# Side-chain requirements of a minibinder against a YlbF family regulator

The helical site considered here, on a YlbF family regulator from Verrucomicrobiales, poses a problem of mixed chemistry. Aromatic and aliphatic side chains lie among glutamines, a histidine and charges of both signs. A binder has to cover the nonpolar surface while giving any polar group it buries some substitute for water.

The target sequence is: MTAIATSAIEEQLQNLCEAIAADEEVKVARANAETFLADEEAVNLYREVATTSHDLERRHRAGEIISDEEVGVYEDLQEKADSHPGIQSFQEAQQVLQRIANMVNKHVSKTLEKGRVPTAEEMSSSGGCGSGCGCH

The starting binder, 69 residues long, is: MTEDEVFDMAMEVAKEAQRNGLSQEEAEELFLELIEEAIEDEEEAEFYYEFGKEMLNFVWTAVLVIRGR

Folding the sequences together gives this model.
Amino acid sequence: MTAIATSAIEEQLQNLCEAIAADEEVKVARANAETFLADEEAVNLYREVATTSHDLERRHRAGEIISDEEVGVYEDLQEKADSHPGIQSFQEAQQVLQRIANMVNKHVSKTLEKGRVPTAEEMSSSGGCGSGCGCH
Amino acid sequence: MTEDEVFDMAMEVAKEAQRNGLSQEEAEELFLELIEEAIEDEEEAEFYYEFGKEMLNFVWTAVLVIRGR
């Protein structure tokens, strides 16, 4: 009896994974992420913006006076990153991949918790963060 | 603690969490514990946690895509 139930779950899991792999939005997201990660200049720009932003904020919190020249350099970096289509595509890809993973994990977890398939309201009532939100 | 150390920590947390089948949210909770152990000042810890969450988010996607190759 347990083996039969496990076999049925494995069959549906295979079907689900095939659907994910075939999904057009997932395919585009993976391709965009791979393209960005292979673009050394874009990756370096993304990292430089992030590290510079946090370094400047840390120094400012510590009481340092940040020069107009340093602010200007950062603002130039930020503008380049904001208009970089590869970085934008990567961030969108992150949201797509995260949404799929979260949806699957949440549905499975709630089904196990409740002992039945959750309703659409029960799926939407969970207090998780939206895409990219830093929750407590 | 430096930004490079935070990045390295995020990389290791992401790799270990994915190896163990943890969600990104669960990985963020582990990361928070590590930050709070390293930094006593609550405001400083929150500051590095916010930066580290951005790095973890970036690394999480990178590890996910690379493992799929």
């Amino acid at each position: 009896m347990t083996a039969i139930a496990t076999s049925a779950i494995e069959e549906q899991l295979q079907n689900l994974c095939e659907a994910i792999a075939a999904d057009e939005e997932v395919k585009v997201a993976r391709a965009n992420a791979e393209t960005f990660l292979a673009d050394e200049e874009a990756v370096n720009l993304y990292r430089e913006v992030a590290t510079t932003s946090h370094d400047l904020e840390r120094r400012h919190r510590a009481g340092e006076i940040i020069s107009d020249e340093e602010v200007g350099v950062y603002e130039d970096l930020q503008e380049k990153a904001d208009s970089h289509p590869g970085i934008q595509s990567f961030q969108e890809a992150q949201q797509v991949l995260q949404r799929i993973a979260n949806m699957v994990n949440k549905h499975v977890s709630k089904t196990l918790e409740k002992g039945r398939v959750p309703t659409a309201e029960e799926m939407s009532s969970s207090g998780g963060c939206g895409s990219g939100c830093g929750c407590h | 603690m430096t930004e490079d150390e935070v990045f390295d920590m995020a990389m290791e947390v992401a790799k270990e969490a994915q190896r163990n089948g943890l969600s990104q949210e669960e990985a963020e909770e582990l990361f928070l514990e590590l930050i709070e152990e390293a930094i006593e000042d609550e405001e400083e810890a929150e500051f590095y946690y916010e930066f580290g969450k951005e790095m973890l988010n970036f690394v999480w996607t990178a590890v996910l895509v690379i493992r799929g190759r």

Every structure and binding outcome below is a computed prediction, with no affinity measurement behind it.

At the start, binder helix 3 runs from target His54 and Arg58 to target Phe36, Leu37 and Phe90, while helices 1 and 2 add contacts of their own. Swaps always refer to the binder. Each mutant is built on, and compared with, the best design so far, called the reference.

## p.Phe7Tyr

The swap p.Phe7Tyr seems, in prediction, to help binding. Both rings rest against target Arg47 from helix 1. A hydroxyl may suit this charged neighbourhood, but it forms no new hydrogen bond to the target, so the contacts leave the gain unexplained. The mutant becomes the reference.

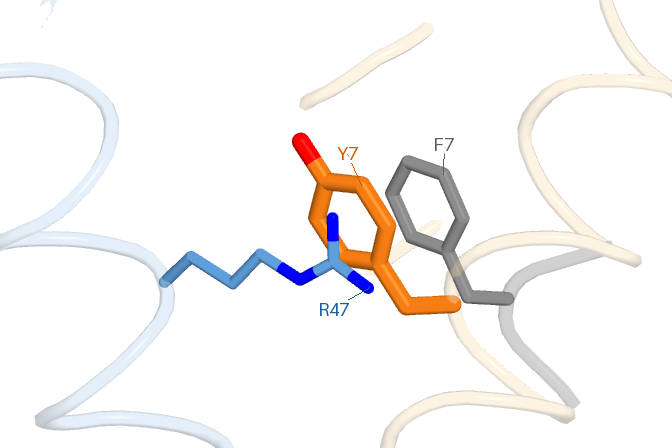
The p.Phe7Tyr swap beside target Arg47, with the old side chain in gray, the new one in orange and the target residue in blue. Each close-up shows one of several predicted models, with close polar atoms joined by dashes; the text counts only contacts that most of the models share.

## p.Leu64His

Of the reference and p.Leu64His, the better predicted binder is the reference, which is retained. Leu64, in helix 3, lies against target Leu97 in the starting design, but here neither it nor histidine holds a steady contact. Elsewhere, hydrogen bonds from binder Gln24 to target Gln98 and from the Phe58 backbone to target Gln94 disappear, as does the contact of Val65 with target Leu37. The harm may therefore be indirect.

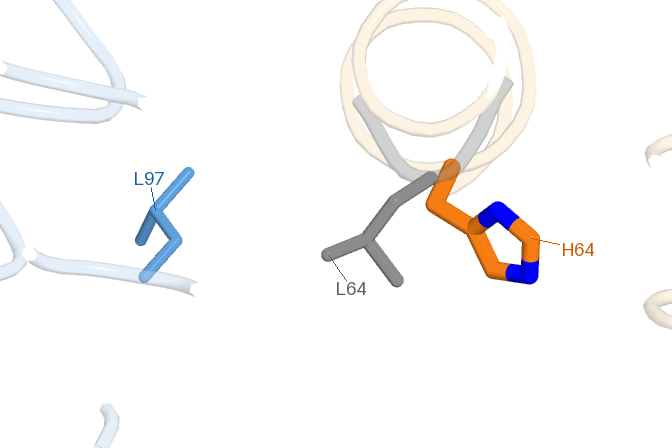
The p.Leu64His swap beside target Leu97.

## p.Phe58Asp

For p.Phe58Asp, we expect weaker binding than the reference's. Phe58, in helix 3, nestles among target Phe36, Tyr46 and Phe90. Aspartate hydrogen-bonds to target Tyr46 and Gln94 but no longer reaches the phenylalanines, and binder Gln24, Phe47 and Asn57 lose hydrogen bonds. A small carboxylate, costly to strip of water, is probably a poor replacement for a ring in this aromatic cluster. Phe58 stays.

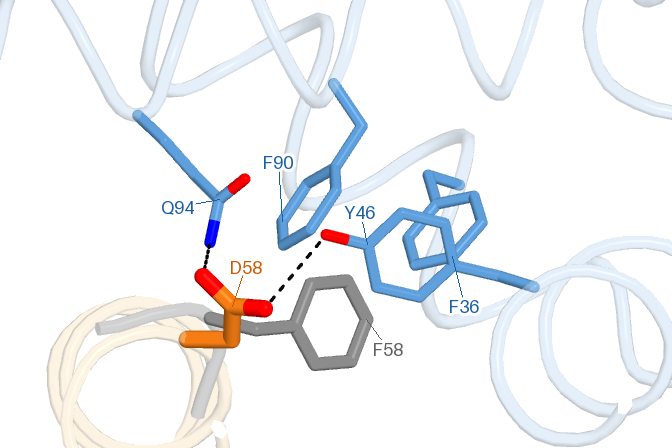
The p.Phe58Asp swap with target Phe36, Tyr46, Phe90 and Gln94.

## p.Asp8Glu/p.Phe51Ser/p.Phe58Thr/p.Thr61Trp

The combination p.Asp8Glu/p.Phe51Ser/p.Phe58Thr/p.Thr61Trp yields a far looser predicted binder and is set aside. In the reference, Asp8 of helix 1 pairs with target Arg47. Along helix 3, Phe51 covers target Ala50, Thr51 and His54, Phe58 occupies the aromatic cluster, and Thr61 meets target Phe90 and Gln94. The mutant cannot be placed reliably on the target. Removing rings while adding bulk nearby could spoil the fit, but no single swap can be blamed.

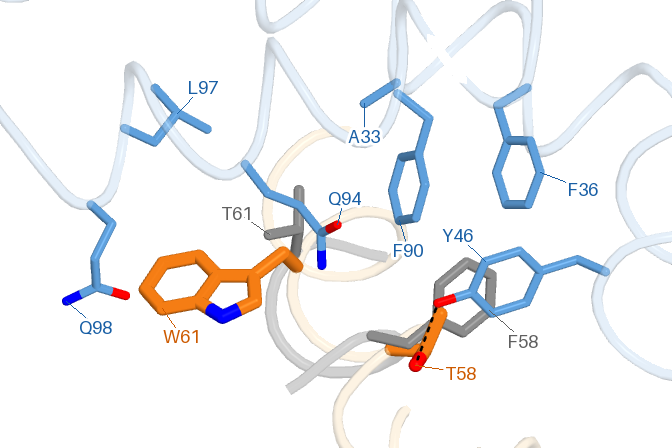
The p.Phe58Thr/p.Thr61Trp swaps with target residues including Phe36, Tyr46, Phe90 and Gln94.

## p.Glu3Asp/p.Asp8Ile/p.Ala62Gln/p.Val65Leu

With p.Glu3Asp/p.Asp8Ile/p.Ala62Gln/p.Val65Leu, modelled binding gets worse, and the reference stands. In helix 1, Asp3 preserves the salt bridge to target Arg58, but Ile8 cannot pair with target Arg47, and binder Asp4 also lets go of it. In helix 3, Gln62 still touches target Leu37, Leu65 leaves that residue for target Arg30 and Ala33, and Met55 parts from target Ala50. Lost charge pairing is one possible cause among these inseparable changes.

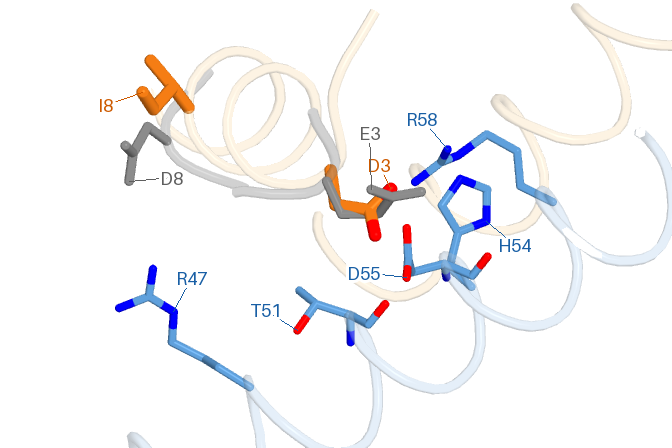
The p.Glu3Asp/p.Asp8Ile swaps with target Arg47, Thr51, His54, Asp55 and Arg58.

## p.Asp4Glu/p.Tyr7Phe/p.Phe47Tyr/p.Leu64Ile

Together, p.Asp4Glu/p.Tyr7Phe/p.Phe47Tyr/p.Leu64Ile are predicted to disfavor complex formation strongly, and none is kept. In the reference, Asp4 and Tyr7 engage target Arg47, while Phe47 of helix 3 lies against target His54, Glu57, Arg58 and Arg61. Each swap is chemically conservative, although one undoes the earlier gain at position 7. With no dependable model of the mutant complex, the size of the loss remains unexplained.

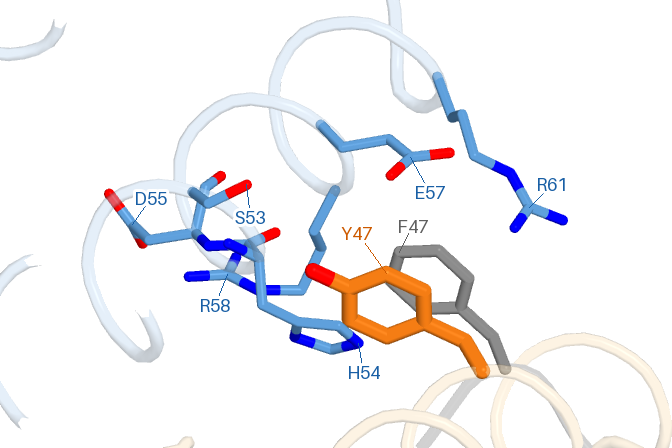
The p.Phe47Tyr swap, overlaid on the reference pose, with target residues including His54, Glu57, Arg58 and Arg61.

## p.Gln18Met/p.Glu26Gln/p.Glu36Arg/p.Leu64Met

The set p.Gln18Met/p.Glu26Gln/p.Glu36Arg/p.Leu64Met seems not to matter for computed binding. Binder positions 18, in helix 1, and 26 and 36, in helix 2, have no lasting target contact before or after, and Met64 only grazes target Arg30 and Leu97. The hydrogen bonds from binder Gln24 and the Phe58 backbone lapse, so their loss alone is unlikely to explain the His64 result. The reference is unchanged.

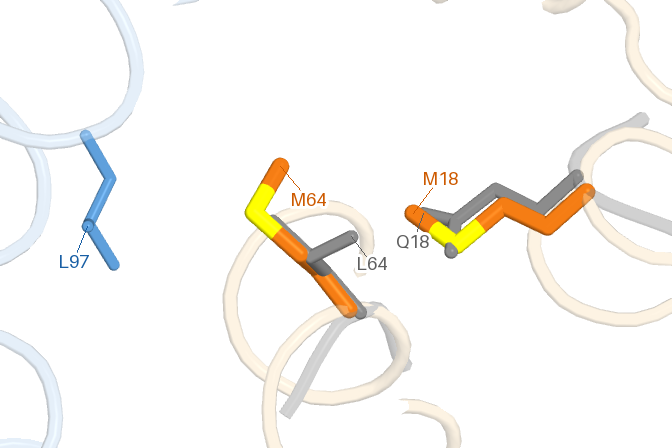
The p.Gln18Met/p.Leu64Met swaps, shown with target Leu97.

## p.Ala62Leu

Between the reference and p.Ala62Leu, the better predicted binder is the mutant. Alanine at this helix 3 position touches target Leu37, whereas leucine reaches target Phe36 and Phe90. The larger aliphatic group plausibly fills space beside the rings that a methyl leaves open, outweighing the loss of the hydrogen bond from binder Gln24 to target Gln98. Leu62 is carried forward.

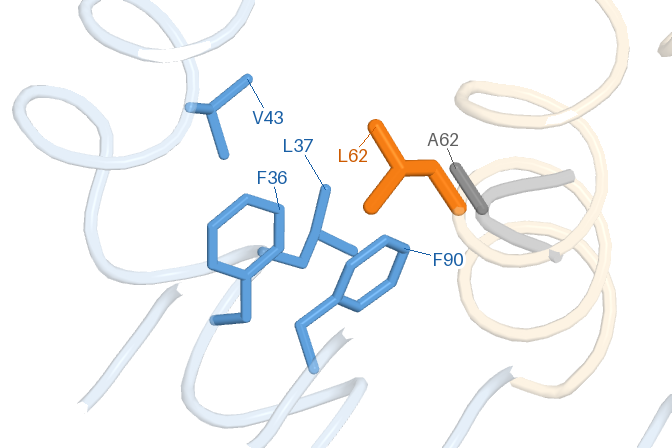
The p.Ala62Leu swap with target Phe36, Leu37, Val43 and Phe90.

## p.Tyr48Phe

For p.Tyr48Phe, binding is expected to be stronger than the reference's. The ring, in helix 3, stays against target His54 and Arg58 but gives up its hydrogen bond to the arginine, while binder Gln24 regains its bond to target Gln98. The hydroxyl may cost more in lost hydration or constrained geometry than its bond repays. Phe48 joins the reference.

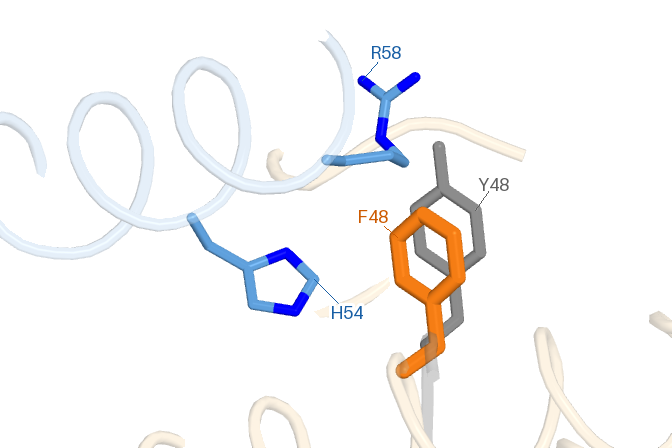
The p.Tyr48Phe swap beside target His54 and Arg58.

## p.Phe48Leu

The swap p.Phe48Leu gives a much looser predicted binder. Leucine merely brushes target His54 and loses target Arg58. Since both tyrosine and phenylalanine reach these residues, the position appears to need the breadth of a flat ring, which hydrophobicity alone does not replace. Phe48 is retained.

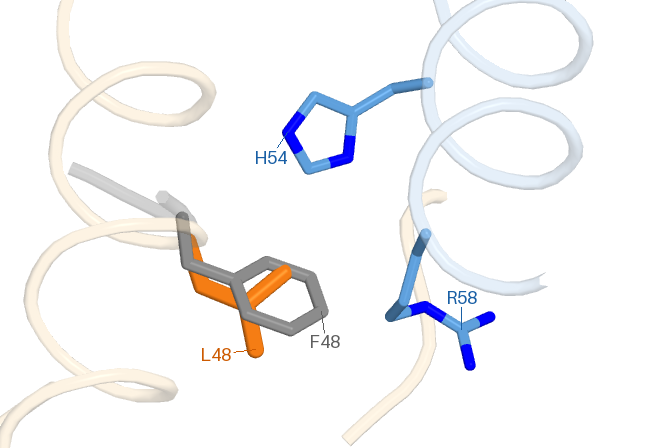
The p.Phe48Leu swap beside target His54 and Arg58.

## p.Glu3Pro

With p.Glu3Pro, predicted binding gets far worse. Glu3 hydrogen-bonds to target His54 and forms a salt bridge with target Arg58, despite the like charge of target Asp55 nearby. Proline still touches target Thr51, His54 and Asp55 but makes neither polar interaction, and binder Phe47 and Thr61 also lose hydrogen bonds. The carboxylate is probably worth more than its repulsion costs, although proline may also alter the start of helix 1. Glu3 stays.

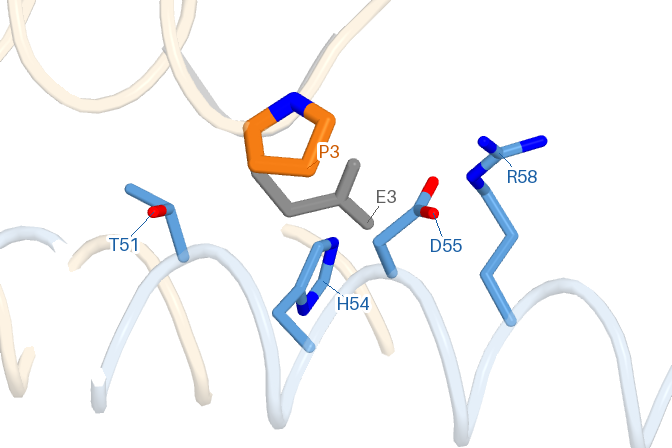
The p.Glu3Pro swap with target Thr51, His54, Asp55 and Arg58.

## p.Met55Arg

According to the prediction, p.Met55Arg strongly disfavors complex formation. Met55, midway along helix 3, rests on target Ala50, and no trustworthy bound arrangement emerges for the mutant. An alanine methyl offers nothing to compensate a buried guanidinium charge, which is a plausible reason for the loss. The swap is dropped.

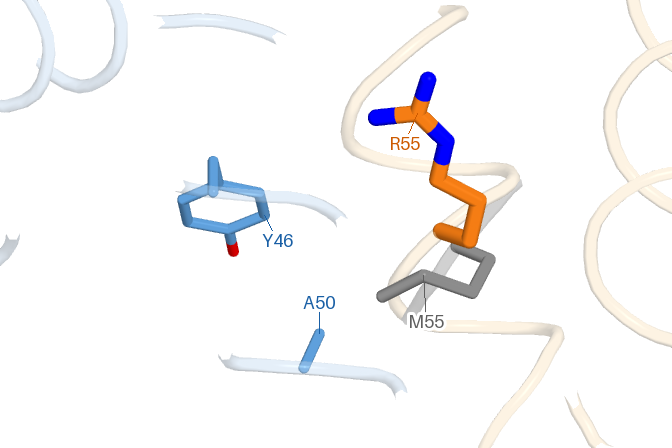
The p.Met55Arg swap, overlaid on the reference pose, with target Tyr46 and Ala50.

## p.Trp60Thr

The swap p.Trp60Thr seems to hurt modelled binding severely. Neither residue at this helix 3 position touches the target consistently, yet contacts vanish between binder Gln24, Val65 and Arg69 and target Gln98, Glu34 and Leu37, respectively. Tryptophan may support the binder's own fold, which a small, β-branched threonine would do poorly. Trp60 is kept.

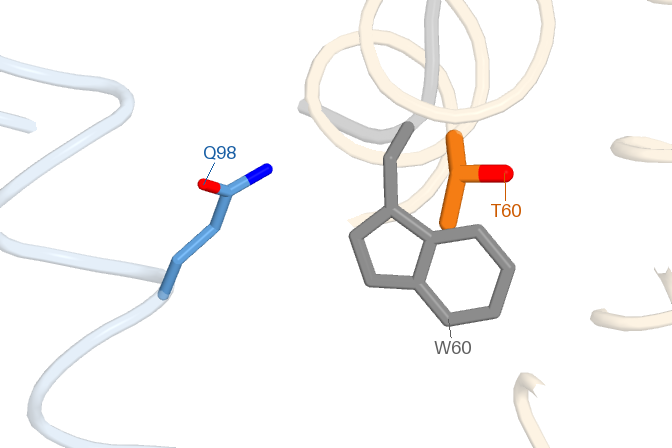
The p.Trp60Thr swap, shown with target Gln98.

## p.Phe51Tyr

Of the reference and p.Phe51Tyr, the reference is by far the better predicted binder. Tyrosine keeps the packing against target Ala50, Thr51 and His54 and even adds a hydrogen bond to the threonine, but binder Val65 and Arg69 leave target Leu37. Accommodating the hydroxyl may displace helix 3 enough to loosen its far end. Phe51 remains.

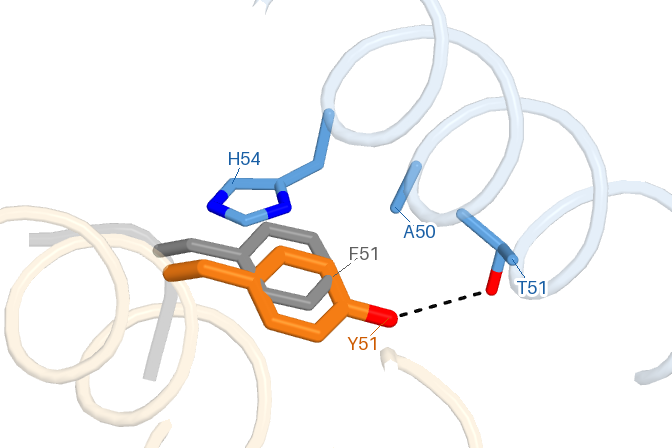
The p.Phe51Tyr swap with target Ala50, Thr51 and His54.

## p.Met11Trp/p.Leu32Arg/p.Phe47Asp/p.Ile66Leu

For p.Met11Trp/p.Leu32Arg/p.Phe47Asp/p.Ile66Leu, we expect stronger binding than the reference's. Asp47 exchanges broad ring packing for a salt bridge to target Arg61 and hydrogen-bonds to target His54. Trp11, in helix 1, gains a glancing contact with target Leu37, against which Leu66 of helix 3 rests just as isoleucine does. Position 32, in helix 2, stays out of the interface. Binder Gln24 loses its hydrogen bond, and Val65 leaves target Leu37.

Charge pairing at position 47 is an attractive explanation, but no mutant isolates it. All four swaps enter the reference.

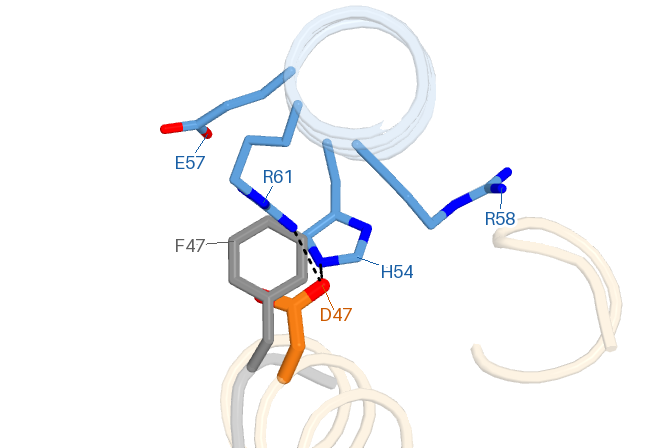
The p.Phe47Asp swap with target His54, Glu57, Arg58 and Arg61.

## p.Gln24Glu

The swap p.Gln24Glu yields a binder predicted to be about as tight as the reference, and it is not adopted. In helix 2, Gln24 now only skims target Gln98, and glutamate makes no stable contact. Binder Asn57 also loses its hydrogen bond to that residue, suggesting that bonds at this edge contribute little.

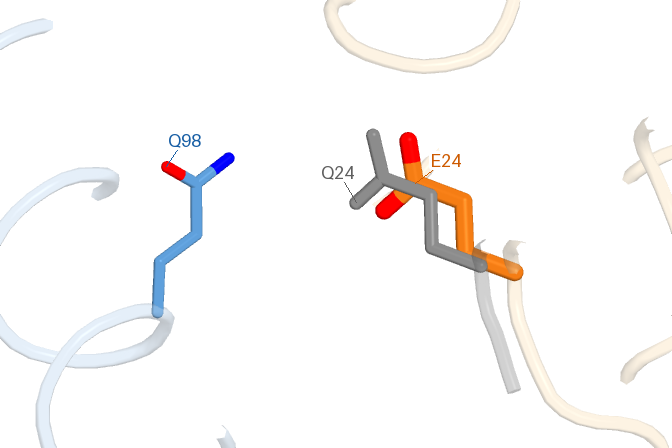
The p.Gln24Glu swap beside target Gln98.

## p.Glu36Lys

With p.Glu36Lys, computed binding stays roughly where it was. Neither side chain engages the target from this helix 2 position. The tolerance of charge reversal agrees with the earlier mutant containing Arg36, and the reference keeps Glu36.

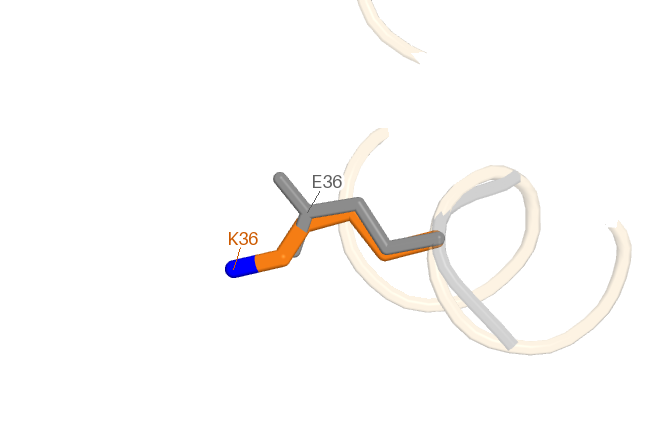
The p.Glu36Lys swap, with no target residue near enough to be drawn.

## p.Phe51His

The swap p.Phe51His is predicted to disfavor complex formation greatly and is discarded. Histidine retains target His54 but loses target Ala50 and Thr51. Binder Thr61 detaches from target Gln94, although Val65 recovers target Leu37. Taken with the tyrosine result, this suggests that the site suits both the size and the nonpolar character of a plain phenyl ring.

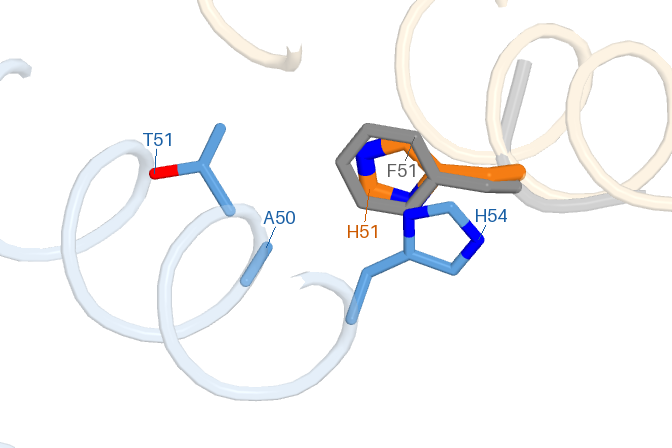
The p.Phe51His swap with target Ala50, Thr51 and His54.

## p.Glu3Asp

For p.Glu3Asp, expected binding is about on par with the reference's. The shorter acid keeps the hydrogen bond to target His54 and the salt bridge to target Arg58. It stops packing against target Asp55 but stays near that charge, and binder Asp47 gains packing against target His54. Either carboxylate appears to serve, so the earlier loss in a mutant containing Asp3 may owe more to the accompanying swaps. Glu3 is retained.

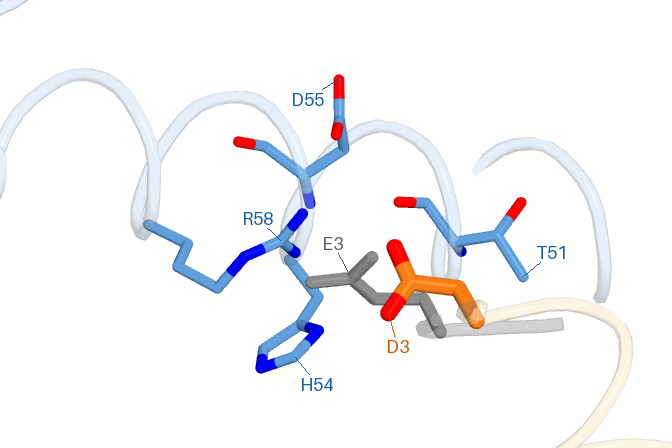
The p.Glu3Asp swap with target Thr51, His54, Asp55 and Arg58.

## The resulting design and the preferences of the site

The best design of the series carries p.Phe7Tyr/p.Met11Trp/p.Leu32Arg/p.Phe47Asp/p.Tyr48Phe/p.Ala62Leu/p.Ile66Leu. It is predicted to bind far better than the start, and its interface is modelled with confidence.

Its sequence is: MTEDEVYDMAWEVAKEAQRNGLSQEEAEELFRELIEEAIEDEEEAEDFYEFGKEMLNFVWTLVLVLRGR

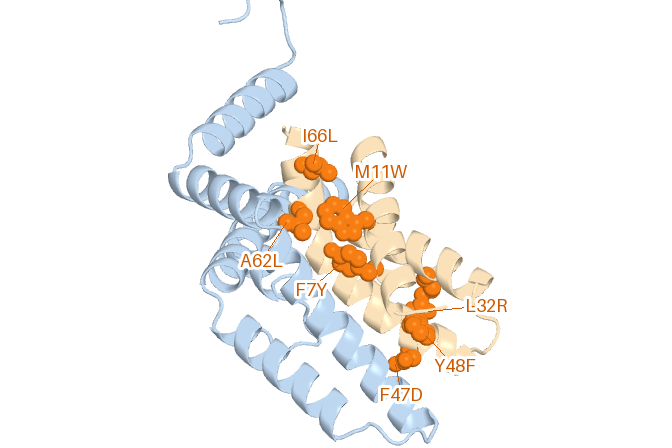
The final complex, with the target in pale blue, the binder in pale orange and side chains that differ from the start as orange spheres.

The predictions favor an interface carried mainly by a nonpolar face of binder helix 3. Phenylalanine is preferred at position 48, against target His54 and Arg58, at position 51, over target Ala50 and Thr51, and at position 58, among target Phe36, Val43, Tyr46 and Phe90. Leucine serves better than alanine at position 62. Binder Met55, Val65 and Leu66 complete this face, and Thr61 adds a hydrogen bond to target Gln94.

Toward the charged part of the site, the predictions favor an acid of either length at binder position 3, paired with target Arg58, and tyrosine at position 7, against target Arg47. Binder Asp47 complements target Arg61, though it is supported only as part of a group of swaps. Binder positions 24 and 36 tolerate the charge changes tried.

The changes to avoid, on these predictions, are shrinking the interface rings at binder positions 48, 51 and 58 or making them more polar, placing charge at 55 or 58, and introducing proline at 3 or histidine at 64. Binder Trp60 is best preserved despite its lack of steady target contact. At positions 48, 51 and 58 alike, the predictions favor a well-fitted phenyl ring over an alternative that offers the target an extra hydrogen bond.